# Shaping a minibinder against a universal stress protein

Let us begin with a phenylalanine. It is the very last residue of our target, the bacterial universal stress protein Usp, and it offers a binder both an aromatic ring and the end of a chain. Our binder is a small protein of 68 residues. Every structure and binding effect we discuss is computed, and none is measured.

Here is the target: MKILLPVNHSEISSRIIEGLAERIHWLPPGTVTLLHVVDMDRLAYRMIPDFQLEMVSAQAAEAGSVLLEKQAALLREAGFTVELRMETGAPREVIPRIANDENFALLVLGRRSSGEVRDVLFGSVTNHALHRVRCPVLLF

And here is the starting binder: GDTLQDITELAVILSKLVGPVSEKEPLILFSREGIIAYIYMDRINLIDKDGKKFEYDIKEEKLKEWPN

Co-folded model of the target and the binder:
Amino acid sequence: MKILLPVNHSEISSRIIEGLAERIHWLPPGTVTLLHVVDMDRLAYRMIPDFQLEMVSAQAAEAGSVLLEKQAALLREAGFTVELRMETGAPREVIPRIANDENFALLVLGRRSSGEVRDVLFGSVTNHALHRVRCPVLLF
Amino acid sequence: GDTLQDITELAVILSKLVGPVSEKEPLILFSREGIIAYIYMDRINLIDKDGKKFEYDIKEEKLKEWPN
């Protein structure tokens, strides 16, 4: 089973990874693609002068790479085959496009739990995914 | 597209991701064909594209229509 799992720096994203790593006894062998999207459309990045934007983007990409390697190690220890992917763009556009164009069998997204602030990926990405993605979508 | 049977089979596989979770917070699986599965540790509640409700007992491996 080919699974697309977008990740970011949120606690919700970390909990999905930890949950998968702790609970896998019976899942058939599969590939998880961890995808981090460097979101250049955030308000913070829109206020940055062009001459600084390249440096901020590189720092964001470096932080994303560290995140991906850490989360991949947890899943690989649990027995997953893990592929890493990093993209730049708007997550709500990038994630459905990759899910469709690369024929993923399952897209996994986080949802807020009771009492927590909603993850950006959960909100706008979920709405776009449910209208555009051809594969099933799991809300974890 | 994915049929009710296809989604049920996938939901059974994914039920292994459900820990000791309260009944208030199932995993939720959506298909493009409009099937929704609410995945609990011991059962899966499904709604098909026409709004018909089903329950799949994971232990008994039986699907039955859920009277509303």

That phenylalanine, Phe140, follows a hydrophobic target strand running from Val137 to Leu139. The binder lays its first strand alongside, joined by backbone hydrogen bonds. Its first helix covers neighboring target residues, including Leu20, Trp26, Leu106 and Pro136, while the target's Arg23, Arg111 and Arg134 bring positive charge to the site. We compare each design with the current lead, which at first is this starting binder.

## Isoleucine 28 to valine

We change isoleucine 28 to valine in the binder's first strand, and the modelled interaction gets much weaker. Ile28 rests against target Arg111 and makes a backbone hydrogen bond with Leu139. With valine, the binder has no reliable placement. Valine also suits strands, so the missing methyl group may matter for packing.

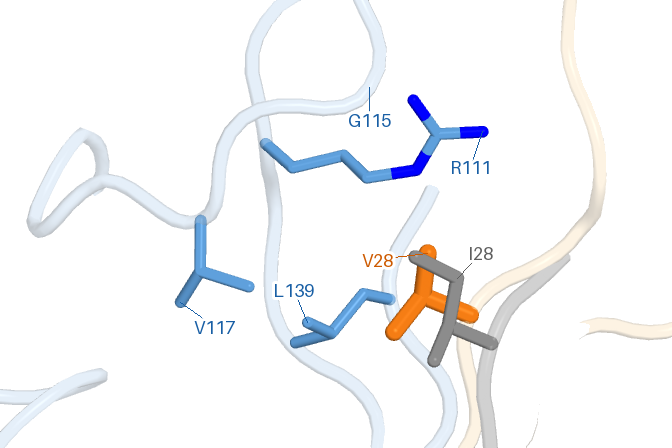
Isoleucine 28 to valine, with the old side chain gray, the new one orange, and target Arg111, Gly115, Val117 and Leu139 blue. Each close-up shows one of several predicted models, with close polar atoms joined by dashes; the description keeps to bonds found in a majority of the models.

## Leucine 17 to valine

In the first helix, leucine 17 to valine is computed to be unfavorable. Leucine reaches target Leu20, Leu27 and Phe140, and its backbone bonds to Arg23. Valine only grazes target Arg23, Ile24 and Leu27. The binder's Val18 picks up Phe140, apparently without making up for the shorter reach.

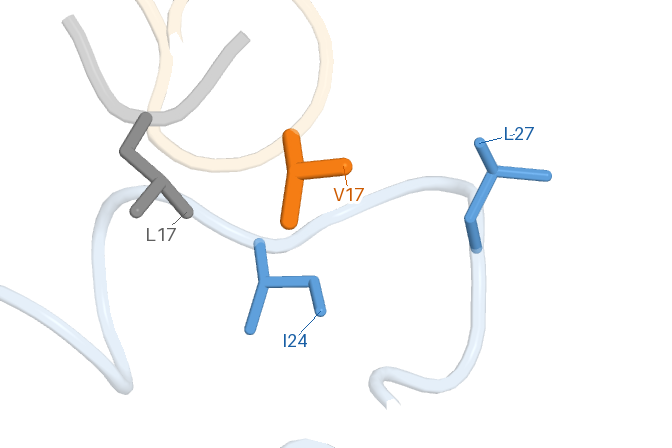
Leucine 17 to valine near target Ile24 and Leu27, with the old binder laid onto the new pose.

## Phenylalanine 30 to tyrosine

Changing phenylalanine 30 to tyrosine leaves the modelled interaction about the same. Either ring lies against target Leu130 and Leu139, and the strand keeps its backbone bond to Val137. The added hydroxyl seems to be accommodated without benefit, and phenylalanine stays.

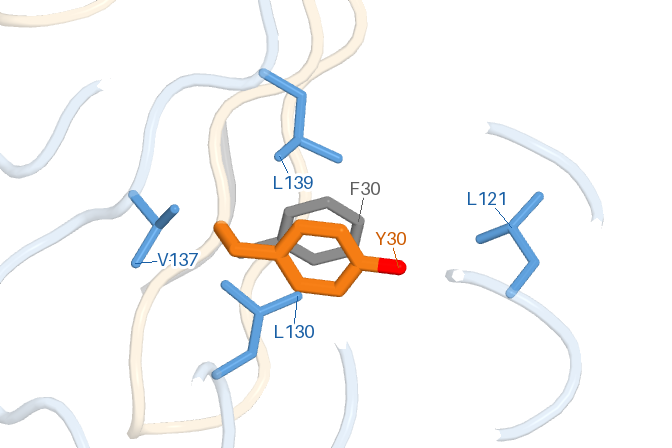
Phenylalanine 30 to tyrosine among target Leu121, Leu130, Val137 and Leu139.

## Leucine 10 to phenylalanine and lysine 16 to methionine

Now take leucine 10 to phenylalanine together with lysine 16 to methionine: the modelled interface deteriorates sharply. In the current lead's helix, Leu10 meets target Met1 and Pro136, and Lys16 lies along target Trp26. The variant cannot be placed with confidence. A bulky ring might crowd the helix, but we cannot separate the two replacements.

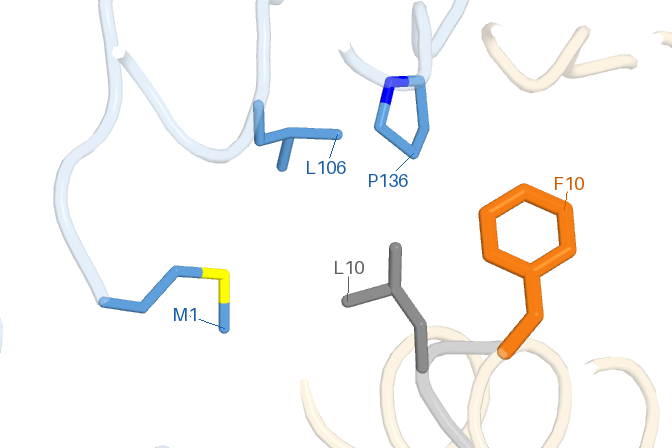
Leucine 10 to phenylalanine, laid onto the earlier pose, with target Met1, Leu106 and Pro136.

## Isoleucine 7 to valine

Isoleucine 7 to valine is strongly disfavored by the calculation. This helix residue only brushes target Pro136, yet with valine it has no steady partner and the binder shifts. So faint a contact does not explain so large a loss.

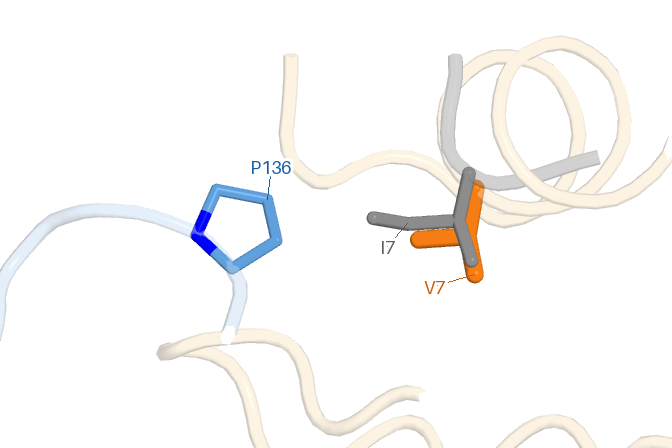
Isoleucine 7 to valine beside target Pro136.

## Isoleucine 28 to leucine

Back on the strand, isoleucine 28 to leucine makes the modelled interaction far weaker. The arrangement that holds Ile28 against target Arg111 and Leu139 is no longer predicted with confidence. These side chains are isomers, which suggests that the position of the branch matters as well as size.

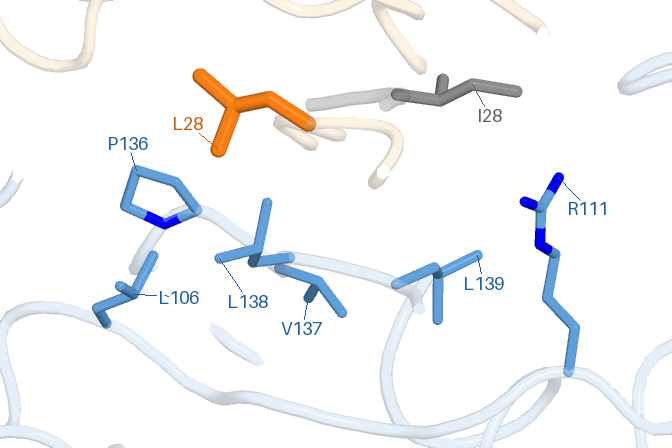
Isoleucine 28 to leucine with target Leu106, Arg111 and Pro136 through Leu139.

## Isoleucine 28 to tyrosine

Isoleucine 28 to tyrosine is computed to be highly unfavorable. In principle a ring could stack on target Arg111, where isoleucine rests, but no dependable complex emerges. With smaller, isomeric and larger side chains all losing, we can infer a close fit to isoleucine's shape.

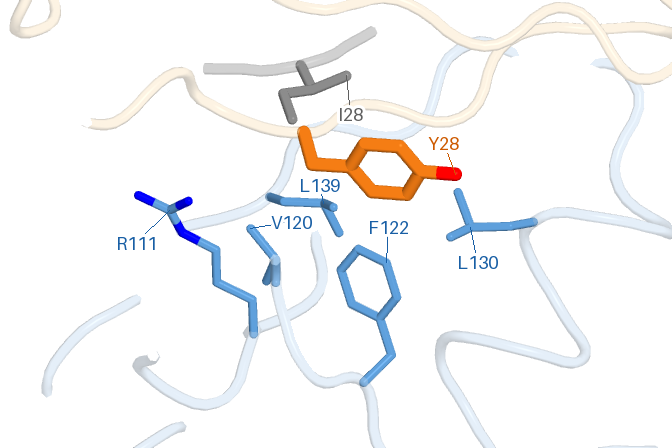
Isoleucine 28 to tyrosine with target Arg111, Val120, Phe122, Leu130 and Leu139.

## Leucine 10 to methionine

With leucine 10 to methionine, the modelled interface deteriorates greatly. Methionine keeps target Pro136 but lets go of Met1. The binder shifts, so that its Lys16 leaves target Trp26 and its Leu17 leaves Phe140. Leucine's compact, branched shape may help seat the whole helix.

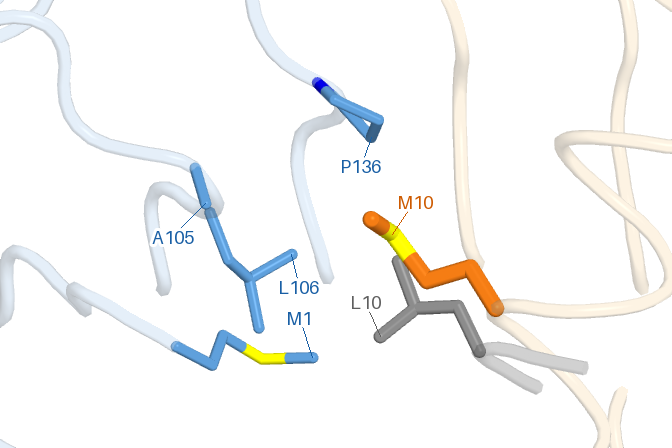
Leucine 10 to methionine near target Met1, Ala105, Leu106 and Pro136.

## Isoleucine 13 to phenylalanine and serine 31 to valine

This design pairs isoleucine 13 to phenylalanine with serine 31 to valine, and the calculation strongly disfavors it. Before the change, Ile13 in the helix sits on target Pro28, and Ser31 in the strand skims Pro136. Afterward the binder's position is uncertain. Both replacements add bulk, and either could be responsible.

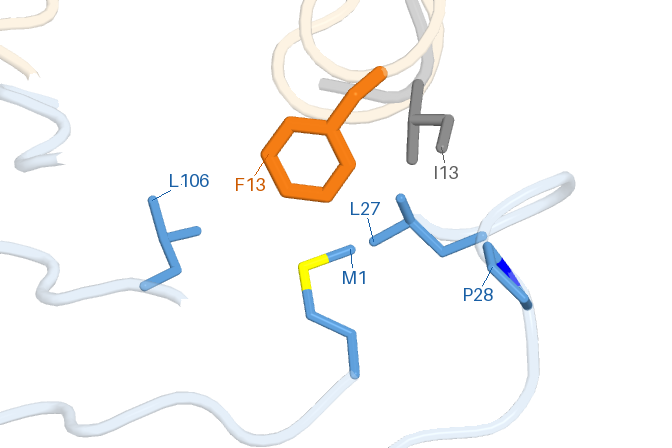
Isoleucine 13 to phenylalanine, laid onto the earlier pose, with target Met1, Leu27, Pro28 and Leu106.

## Glutamate 25 to arginine

In the loop before the strand, we change glutamate 25 to arginine, and the modelled interaction gets stronger. Glutamate hardly reaches target Arg111, Ser113 and Ser114. Arginine lies against Arg111 and hydrogen bonds to the backbone of both Arg111 and Phe140.

Notice the apparent costs: a positive charge comes close to target Arg15 and Arg111, binder Leu17 loses Phe140, and binder Leu29 loses Pro136. The new hydrogen bonds plausibly outweigh them. This design becomes the current lead.

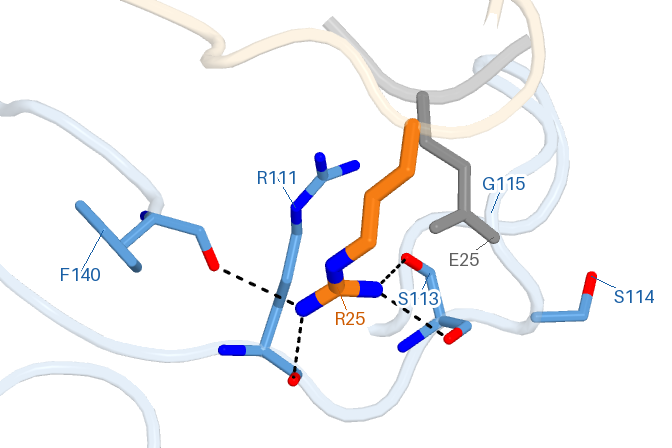
Glutamate 25 to arginine with target Arg111, Ser113, Ser114, Gly115 and Phe140.

## Valine 18 to alanine

Just past the helix, valine 18 to alanine is favored by the calculation. Valine's backbone hydrogen bonds to target Arg23, whereas alanine makes only glancing contact there, so the contacts do not account for the gain. We carry Ala18 forward with Arg25.

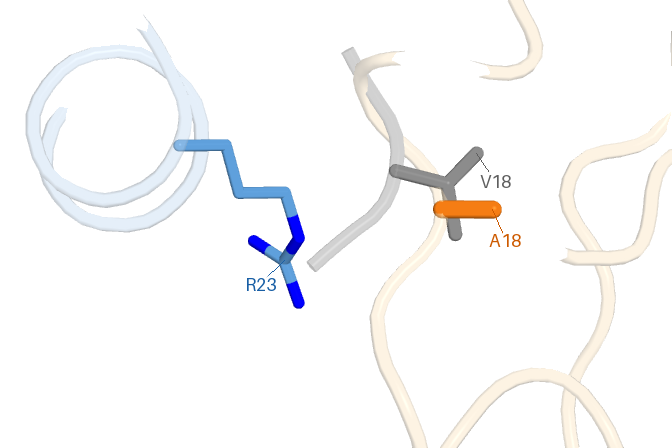
Valine 18 to alanine beside target Arg23.

## Leucine 17 to glutamine and phenylalanine 30 to tyrosine

Combine leucine 17 to glutamine with phenylalanine 30 to tyrosine, and the modelled interaction becomes much weaker. In the current lead, Leu17 touches target Leu20, Leu27 and, once again, Phe140, with a backbone bond to Arg23. Glutamine instead lies against target His25 and Trp26. Binder Leu14 also loses Leu106, while binder Arg32 gains Val133.

Tyr30 keeps phenylalanine's contacts and is neutral alone in an earlier design. Suspicion therefore falls on putting a polar amide into a hydrophobic patch.

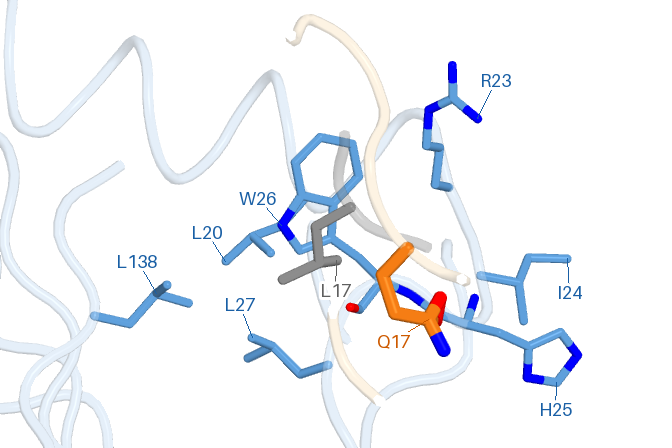
Leucine 17 to glutamine with target Leu20, Arg23 through Leu27, and Leu138.

## Lysine 16 to valine and phenylalanine 30 to tryptophan

Lysine 16 to valine with phenylalanine 30 to tryptophan is computed to be very unfavorable. The current lead has Lys16 on target Trp26 and Phe30 on Leu130 and Leu139, while the variant has no convincing placement. Valine suits helices poorly and tryptophan may be too large, but neither is tested alone.

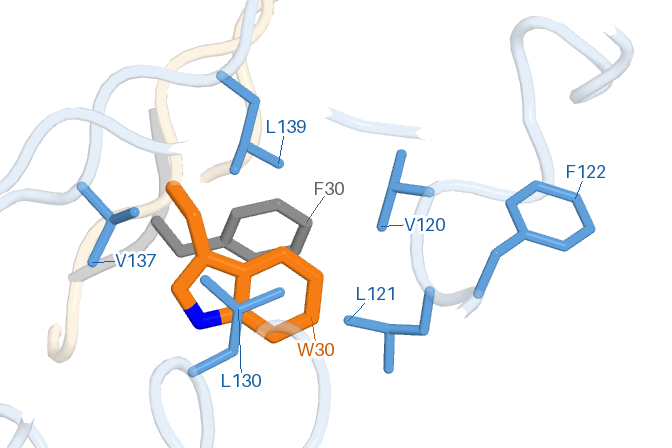
Phenylalanine 30 to tryptophan among target Val120 through Phe122, Leu130, Val137 and Leu139.

## Arginine 25 to methionine and leucine 29 to isoleucine

When arginine 25 to methionine joins leucine 29 to isoleucine, the modelled interface deteriorates severely. No trustworthy pose remains. Methionine cannot supply arginine's hydrogen bonds to target Arg111 and Phe140, and isoleucine reshapes a strand residue that here touches target Pro136 and Leu138. Either or both may contribute.

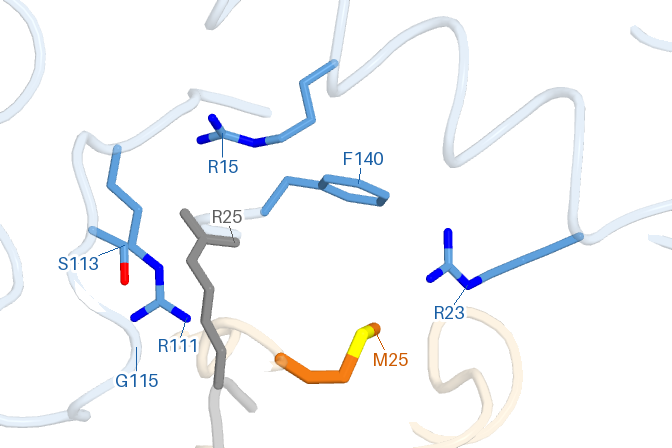
Arginine 25 to methionine, laid onto the earlier pose, with target residues including Arg15, Arg111 and Phe140.

## Aspartate 2 to tyrosine

Near the binder's amino terminus, aspartate 2 to tyrosine is heavily disfavored by the calculation. Aspartate lightly touches target Arg134 and Pro136, while tyrosine finds no lasting partner. Binder Leu27 gains target Arg23, but binder Leu10 loses Pro136, and binder Leu14 loses Leu106 and Leu138. The damage may come from this loosening of the helix.

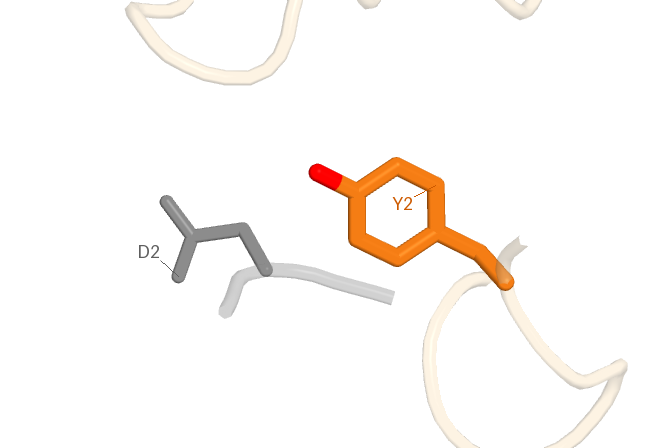
Aspartate 2 to tyrosine, with the old binder laid onto the new pose and no target residue near enough to draw.

## Aspartate 2 to tyrosine and arginine 32 to proline

Now aspartate 2 to tyrosine comes with arginine 32 to proline, and the modelled interface improves. This time tyrosine settles against target Pro136. In the loop after the strand, proline keeps arginine's contact with target Arg134 and adds Cys135, although binder Tyr38 loses Val117.

Proline stiffens a loop and here removes a positive charge near Arg134, which might help tyrosine find its place. Without a design testing proline alone, the credit belongs to the pair, and both enter the current lead.

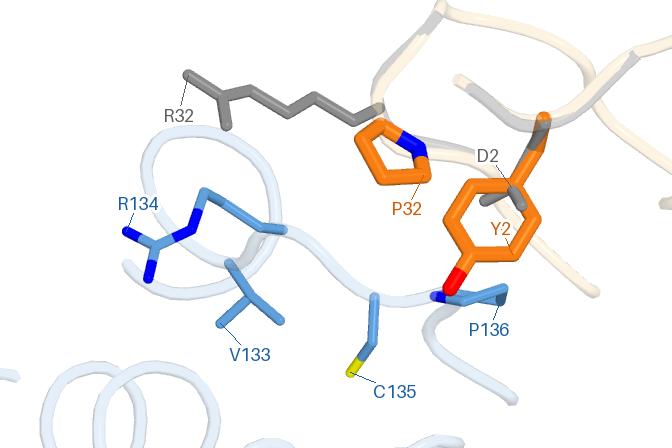
Arginine 32 to proline and aspartate 2 to tyrosine with target Val133 through Pro136.

## Tyrosine 2 to leucine

Tyrosine 2 to leucine is computed to be roughly neutral. Leucine covers target Pro136 as tyrosine does, and binder Pro32 now touches it too. A nonpolar surface seems sufficient here, with or without a ring. The current lead keeps tyrosine.

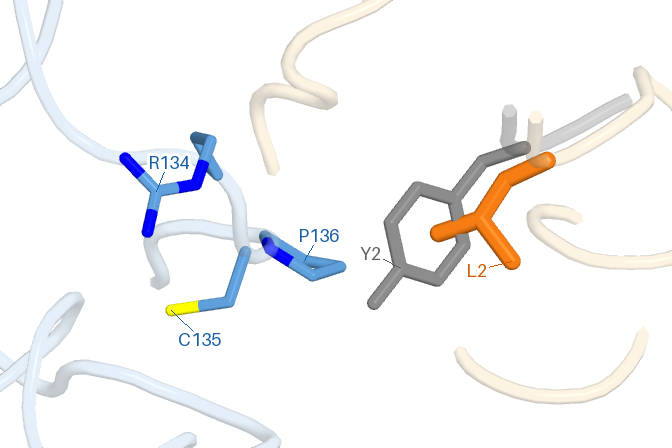
Tyrosine 2 to leucine beside target Arg134, Cys135 and Pro136.

## What this target asks of a binder

The best design overall carries aspartate 2 to tyrosine, valine 18 to alanine, glutamate 25 to arginine and arginine 32 to proline. Its modelled interface is far better than the starting one and is predicted with confidence.

Here is its sequence: GYTLQDITELAVILSKLAGPVSEKRPLILFSPEGIIAYIYMDRINLIDKDGKKFEYDIKEEKLKEWPN

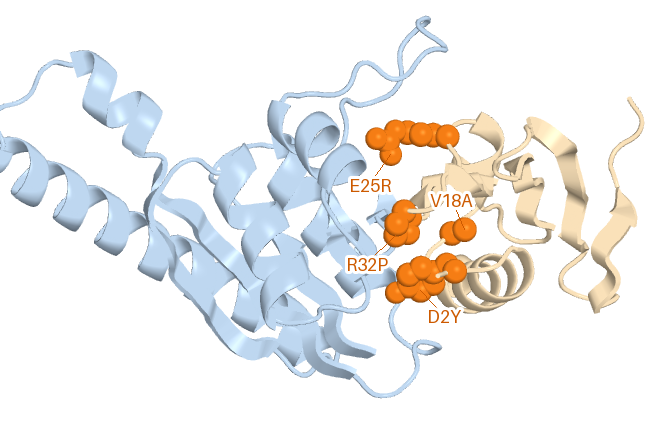
The whole final complex, with the target pale blue, the binder pale orange, and side chains that differ from the start as orange spheres.

So what do the predictions favor? At the center is a binder strand paired with target Val137 and Leu139. It calls for isoleucine at 28, and phenylalanine or tyrosine at 30 against target Leu130. The binder's Leu27 and Leu29 cover Phe140 and Leu138.

Beside it, the predictions favor a helix with an aliphatic face: isoleucine at 7, leucine at 10 against target Met1 and Pro136, and leucine at 17 reaching target Leu20, Leu27 and Phe140. Binder Ile13, Leu14 and Lys16 also make contact, though none is varied alone. In the loops, the preference is for alanine at 18, arginine at 25 bonding to the target backbone, and proline at 32 together with tyrosine or leucine at 2.

The calculations argue against shortening positions 7 and 17, reshaping 10 and 28, placing tyrosine at 2 while arginine remains at 32, and probably making 17 polar. In this series, even conservative replacements in the helix and strand can be costly, and every predicted gain comes from the loops around them.